# Reading a minibinder's interface with a Thermococcus HEPN protein

The target is a HEPN domain-containing protein from Thermococcus, with this sequence: MSYKEWLKKAEKDLILSRLSLSEGIYDYAAFHAQQCAEKALKAFLVWSSKPIKKTHDIGELIILCSQIDGEFMELFELDVDLLTAYAVEARYPTLHEPDREEAERAIELAEIALSFVKSKITSP

Its site is mostly helical, with nonpolar side chains (I63, M73, F76, L82) among polar ones (S66, Q67) and acidic ones (D57, E60, E77, D79, D81).

The binder has 68 residues and starts as: MEFIRKIYDNREEFLDLIKKIKEEGREPSPFTPGSSALQRVERFAYFAVDNEKAVENFFALVKKILNR

Predicted complex (target, then binder):
Amino acid sequence: MSYKEWLKKAEKDLILSRLSLSEGIYDYAAFHAQQCAEKALKAFLVWSSKPIKKTHDIGELIILCSQIDGEFMELFELDVDLLTAYAVEARYPTLHEPDREEAERAIELAEIALSFVKSKITSP
Amino acid sequence: MEFIRKIYDNREEFLDLIKKIKEEGREPSPFTPGSSALQRVERFAYFAVDNEKAVENFFALVKKILNR
Repeated sequence: MSYKEWLKKAEKDLILSRLSLSEGIYDYAAFHAQQCAEKALKAFLVWSSKPIKKTHDIGELIILCSQIDGEFMELFELDVDLLTAYAVEARYPTLHEPDREEAERAIELAEIALSFVKSKITSP
Repeated sequence: MEFIRKIYDNREEFLDLIKKIKEEGREPSPFTPGSSALQRVERFAYFAVDNEKAVENFFALVKKILNR
């Protein structure tokens, strides 16, 4: 899968997260925000000719990207790795259900990750 | 903030502990909403410990956090 295909899938997840938020489905909004960030970071690895690890951990992906471009550590400073908490598919009941504010924050973090990756790919 | 400084001041001991956890095949604690700052740092160190550049980036970040 090309880096462009990874980015397209990331953008679809962002759309789905915003739609889920608008419908009051906050767990799905947070899940798709995590998926957006995961795919964005994987797009950067592919663009950089690096192998893709089968991981949902955003912190791990930030570390891998930072080995190529140390500025990726800024995503950790911006709390983007917190999205890892939403990696579990929303189909399972959980002890924690995100509220609207939490879902909004997750989407904001996904936007940060996606915009950051796009800027790195377009301004090598 | 106090635990972050202790990690920075004791980095070799901290990294040795993380490496031992990895060598034993133990996975880091699950990351959930409400996870502590310490749990975040431990997971980050877990992913960084086997790569010198990643360790460098990790402690540069830790130092930056201490200077906020």

All structures and binding outcomes here come from computer prediction, and none from laboratory measurement. Each round makes one replacement in the parent sequence, meaning the best binder so far, and is judged against it.

## 1. R40N

Binder R40, in helix 3, rests against target F76 and L82 and forms salt bridges with D79 and D81. What happens with asparagine?

The result is a large predicted loss, with no reliable placement of the binder. Asparagine is short and neutral, so it probably cannot replace arginine's reach toward the two acids.

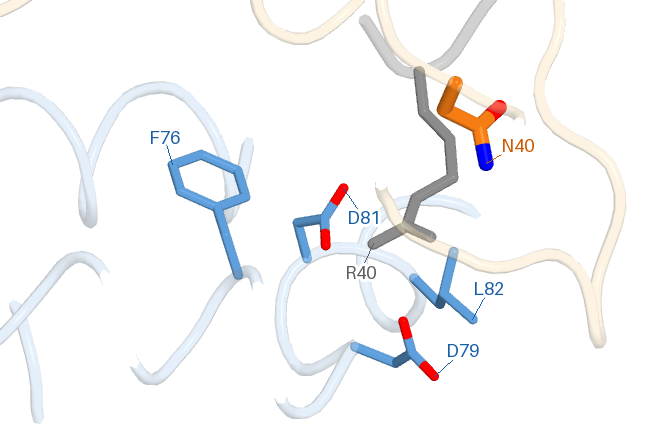
R40N beside target F76, D79, D81 and L82, with the old side chain gray, the new one orange and target residues blue. These views use one predicted model apiece and draw its polar contacts as dashes; a bond that most other predictions lack is treated as absent in the text.

## 2. A54M

In helix 4, binder A54 only grazes target I63 and Q67. How does methionine fare here?

It brings a predicted loss and leaves the bound arrangement uncertain. There may be too little room for a longer side chain.

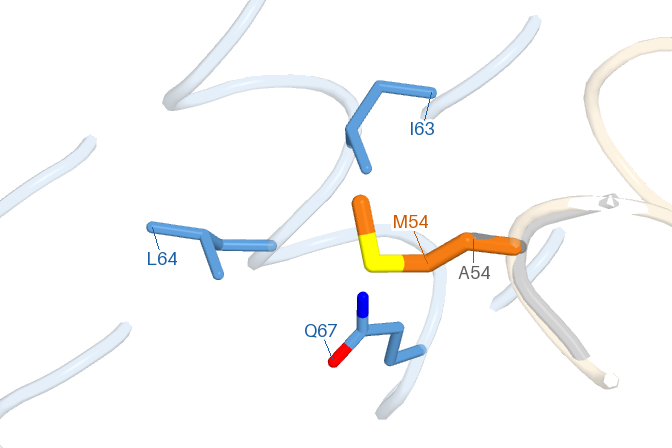
A54M laid onto the parent's pose, near target I63, L64 and Q67.

## 3. F44L

Binder F44, in helix 3, contacts target G59, I62, I63, M73 and F76. What does leucine do in its place?

It gives a large predicted gain, and F44L enters the parent sequence. L44 keeps only target G59, I63 and F76, but binder F47 now reaches target G59, and binder N51 hydrogen-bonds to target Q67. A less bulky nonpolar side chain may let its neighbours settle closer.

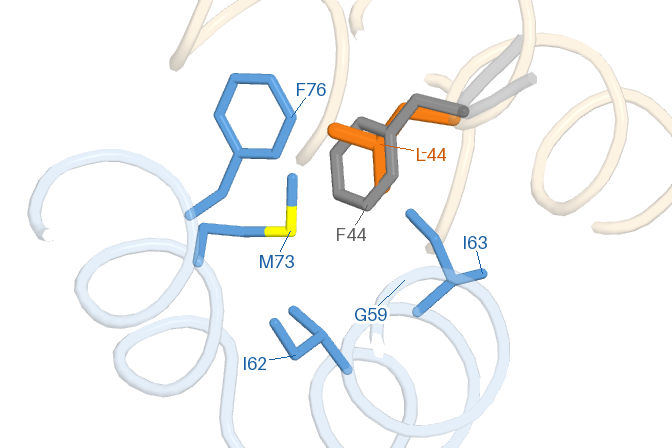
F44L among target G59, I62, I63, M73 and F76.

## 4. R40H

Binder R40 still lies along target F76 and L82 and pairs with D79 and D81. What follows from histidine?

A large predicted loss follows, and the model finds no dependable pose. Histidine is shorter and mostly uncharged at neutral pH, which likely makes it a poor partner for the aspartates.

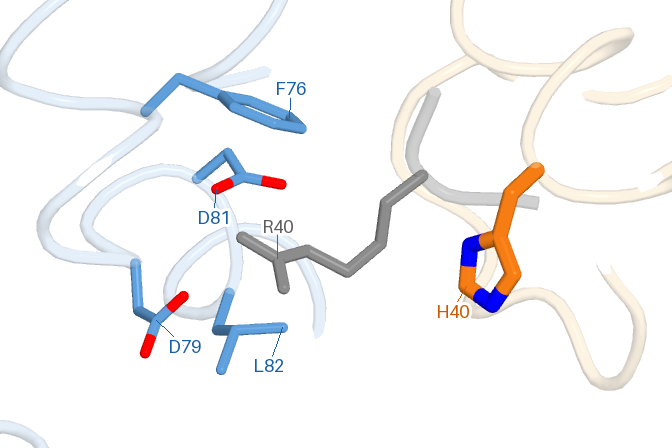
R40H laid onto the parent's pose, with target F76, D79, D81 and L82.

## 5. F47M

From helix 3, binder F47 covers target D57, G59, E60 and I63. How does methionine compare?

The predicted loss is large. M47 touches only target E60, and binder F31, R40 and L44 lose target A85, F76 and G59, respectively. The broad, rigid ring may steady the interface in a way that a flexible chain cannot.

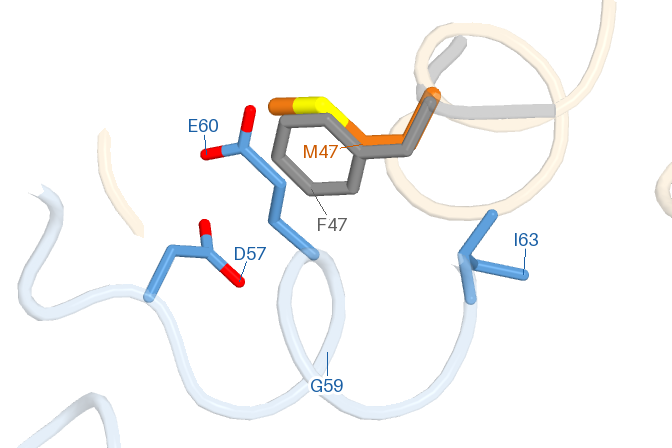
F47M against target D57, G59, E60 and I63.

## 6. R40L

Binder R40 meets both nonpolar target residues, F76 and L82, and acidic ones, D79 and D81. What if it becomes leucine?

The design takes a large predicted loss and has no trustworthy pose. Leucine could suit the nonpolar pair but cannot form salt bridges, suggesting that hydrophobicity alone is insufficient here.

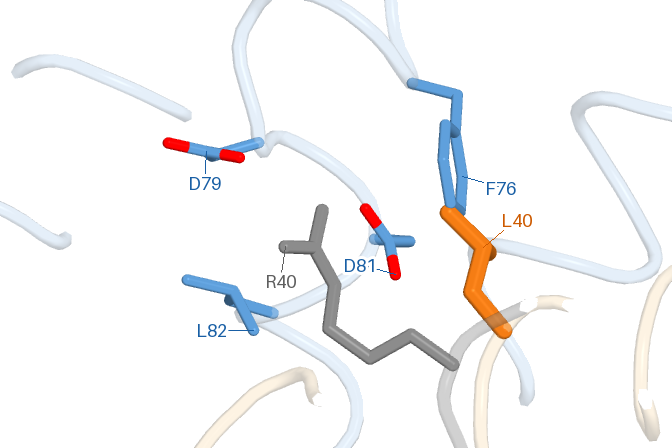
R40L laid onto the parent's pose, with target F76, D79, D81 and L82.

## 7. F47K

The ring of binder F47 lies over target G59 and I63 and the acids D57 and E60. What does lysine bring?

It brings a large predicted loss, with the binder's placement unresolved. Despite the nearby acids, this patch seems to need a flat packing surface more than a positive charge.

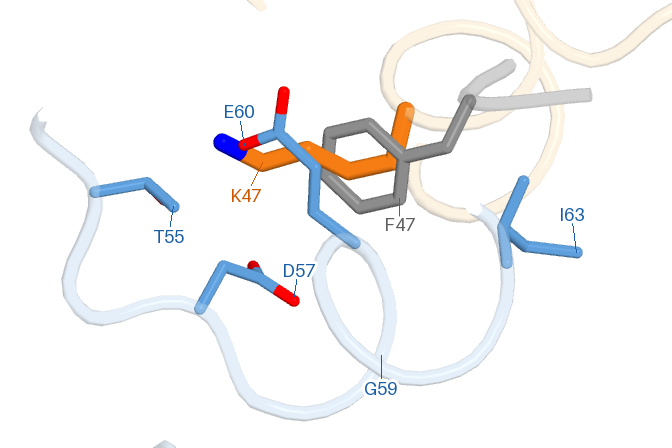
F47K laid onto the parent's pose, near target T55, D57, G59, E60 and I63.

## 8. A54D

In the current parent sequence, binder A54 sits against target Q67. What is the effect of aspartate?

The effect is a large predicted loss. D54 makes no consistent target contact, binder N51 loses its hydrogen bond to target Q67, and binder R40 and F47 part from target F76 and G59, respectively. A negative charge may be costly so close to an acidic target.

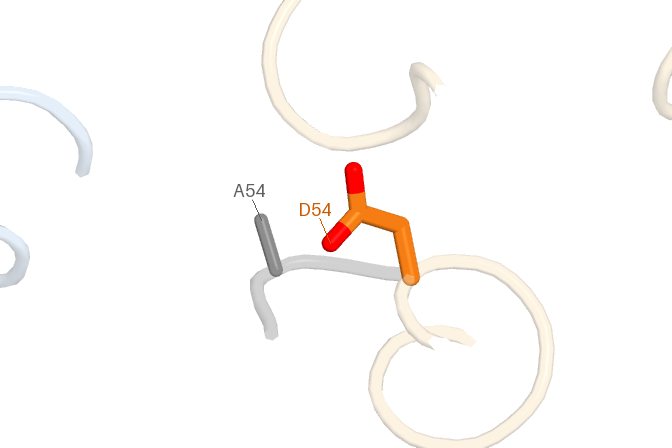
A54D with the old binder laid onto the new pose and no target residue near enough to draw.

## 9. R40G

Binder R40 spans target F76, L82, D79 and D81. How does the design respond to glycine?

It shows a large predicted loss, and no convincing complex emerges. Glycine has no side chain for packing or charge pairing, and it may also loosen helix 3.

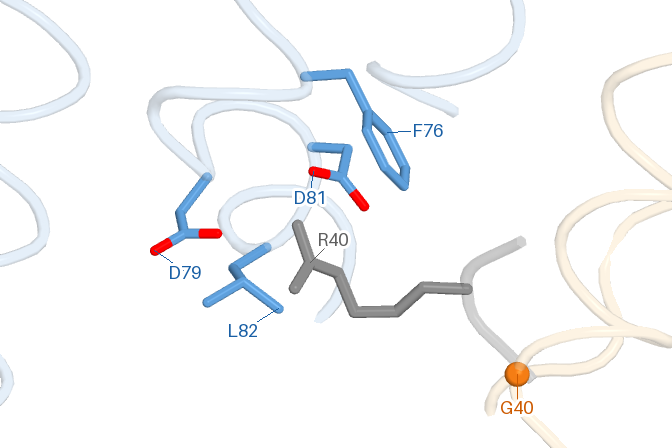
R40G laid onto the parent's pose, with target F76, D79, D81 and L82.

## 10. A54E

What happens when glutamate replaces binder A54, which touches target Q67?

A large predicted loss results, without a reliable pose. Glutamate combines length, as in methionine, with the charge of aspartate. Together, the three variants suggest that this position suits something small and neutral.

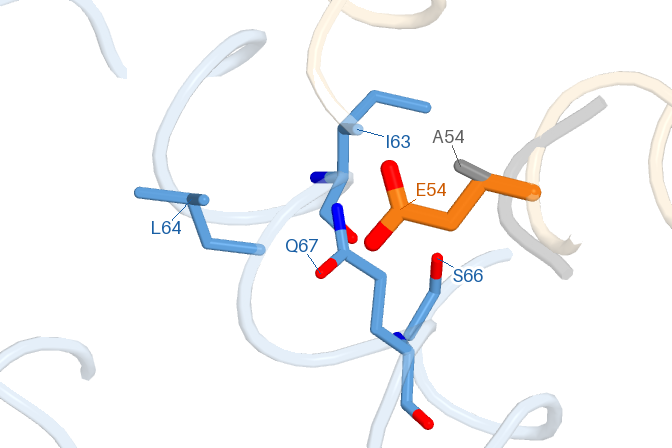
A54E laid onto the parent's pose, near target I63, L64, S66 and Q67.

## 11. R40K

Binder R40 bridges to target D79 and D81 while leaning on F76 and L82. How does lysine perform?

It too gives a large predicted loss, and its contacts are uncertain. Positive charge alone appears insufficient. Arginine's longer reach and flat guanidinium group, which offers several hydrogen bonds, may be needed to engage both acids.

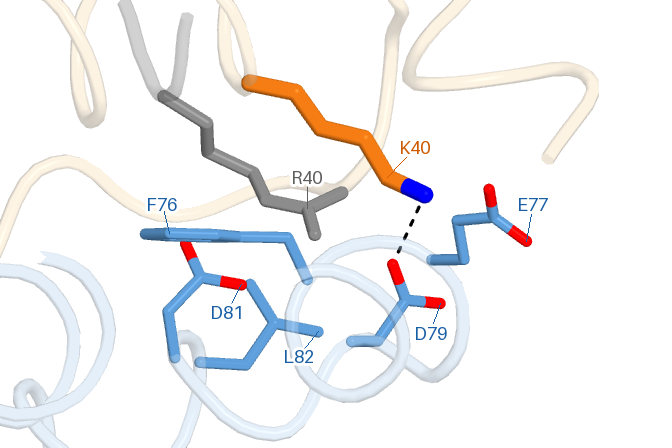
R40K with target F76, E77, D79, D81 and L82.

## 12. N57A

Binder N57, in helix 4, hydrogen-bonds to the backbone and side chain of target S66 and touches M73. What does alanine change?

The change is a large predicted loss. A57 retains target M73 but neither hydrogen bond, while binder R40, L44 and F47 lose target F76, I63 and G59, respectively. Those two bonds probably help align the whole binder.

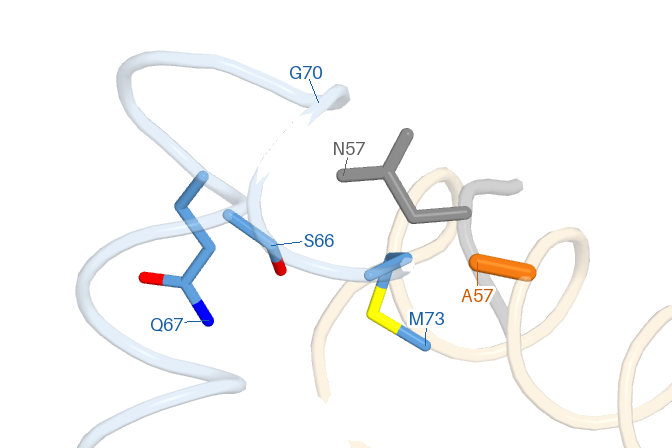
N57A beside target S66, Q67, G70 and M73.

## 13. N57D

What if aspartate takes the place of binder N57, against target S66 and M73?

The model returns a large predicted loss and cannot place the binder with confidence. Aspartate has nearly the same shape, but it is charged and lacks the amide's hydrogen-bond donor, which the pairing with target S66 may require.

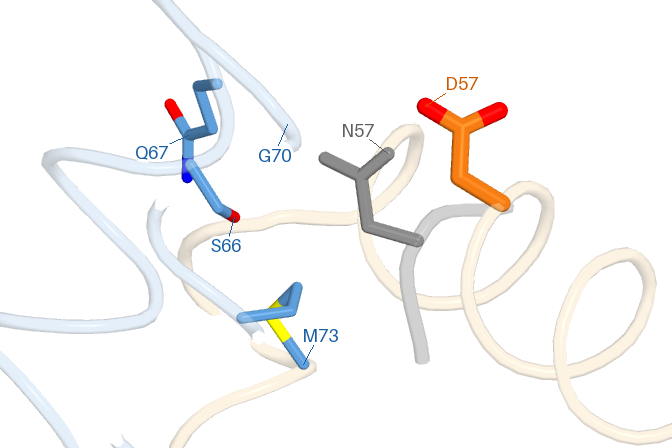
N57D laid onto the parent's pose, with target S66, Q67, G70 and M73.

## 14. A37L

Binder A37, in helix 3, has no consistent contact with the target. What comes of leucine here?

A predicted gain comes of it, and A37L joins F44L in the parent sequence. L37 reaches target F76, plausibly extending the nonpolar cover around that ring.

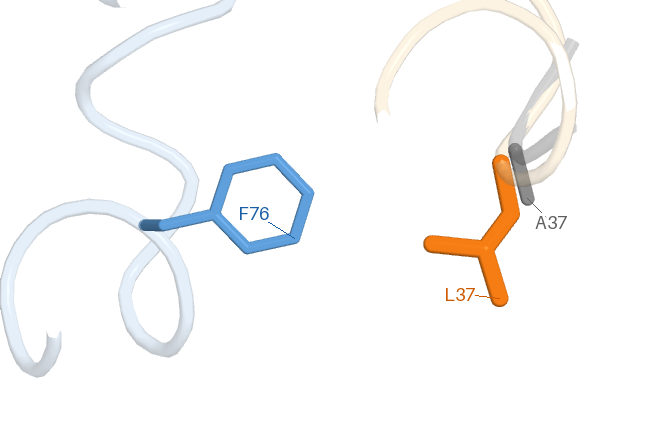
A37L next to target F76.

## 15. S36T

Binder S36 lies in a loop and makes no lasting target contact. How does threonine fare?

Predicted binding is about unchanged, so the parent sequence keeps serine. T36 also stays clear of the target, which may explain the indifference. Binder K64 loses its packing against target E77 at no evident cost.

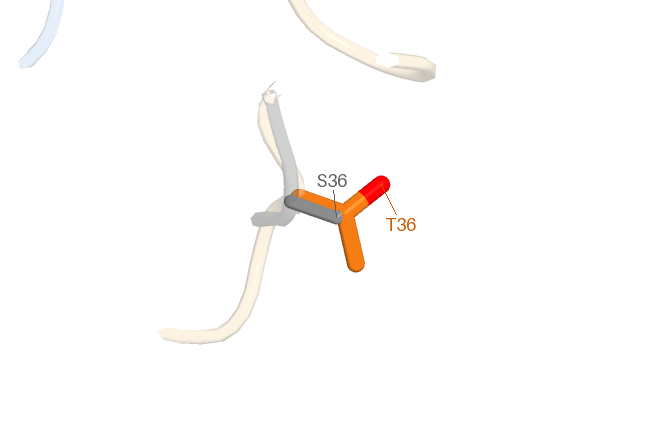
S36T, with no target residue near enough to draw.

## 16. L44V

Binder L44 fits against target G59, I63 and F76. What does valine do there?

It causes a large predicted loss. V44 keeps target I63 and F76 but misses G59. Binder R40 and K64 stop packing against target F76 and E77, respectively, and binder N51 loses its hydrogen bond to target Q67. Valine may be too short where phenylalanine is too bulky, and its branching suits helices less well.

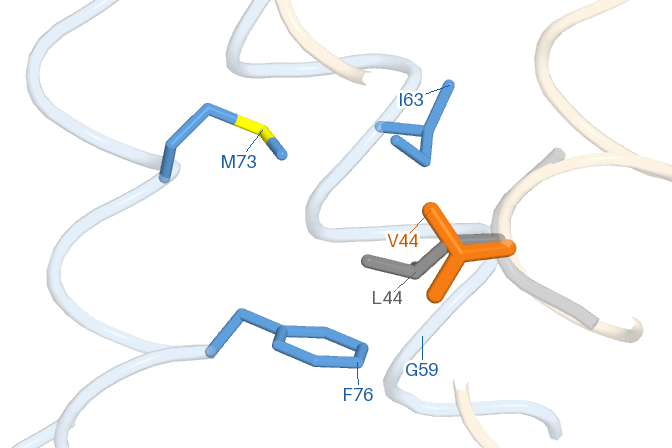
L44V among target G59, I63, M73 and F76.

## 17. F31V

From a loop, binder F31 contacts target L82, T84 and A85. What results from valine?

The outcome is a predicted gain, and F31V is carried into the parent sequence. V31 touches only target L82, so the contacts do not explain the improvement.

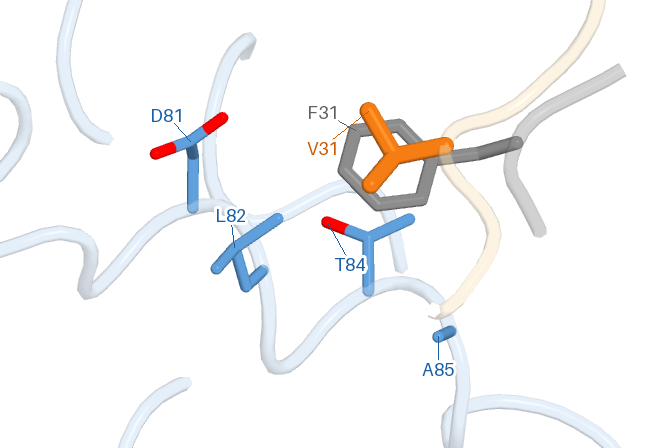
F31V near target D81, L82, T84 and A85.

## What this target wants from a binder

The best design carries F31V + A37L + F44L, a large predicted gain over the start, and its modelled interface is confident. Its sequence is: MEFIRKIYDNREEFLDLIKKIKEEGREPSPVTPGSSLLQRVERLAYFAVDNEKAVENFFALVKKILNR

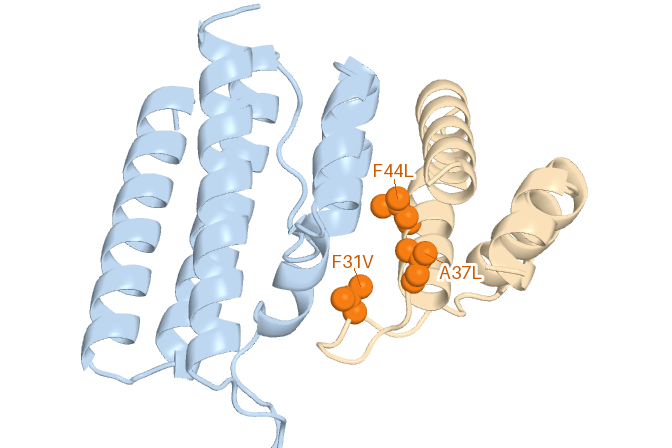
The final complex, with the target pale blue, the binder pale orange and the side chains of F31V + A37L + F44L as orange spheres.

The predictions favor an interface carried by binder helices 3 and 4. On helix 3, they favor arginine at 40 for target D79 and D81, phenylalanine at 47 over target G59 and I63, and medium-sized leucine at 44. Leucine at 37 adds contact with target F76. On helix 4, they favor asparagine at 57 for hydrogen bonds to target S66, and small, neutral alanine at 54 beside target Q67. Among the binder's loop positions, valine is preferred to phenylalanine at 31, while 36 accepts serine or threonine.

The predictions argue against long or acidic side chains at binder position 54, and against assuming that similar residues are interchangeable. R40K, F47M, L44V and N57D each preserve charge, nonpolar character or shape, yet each brings a large predicted loss.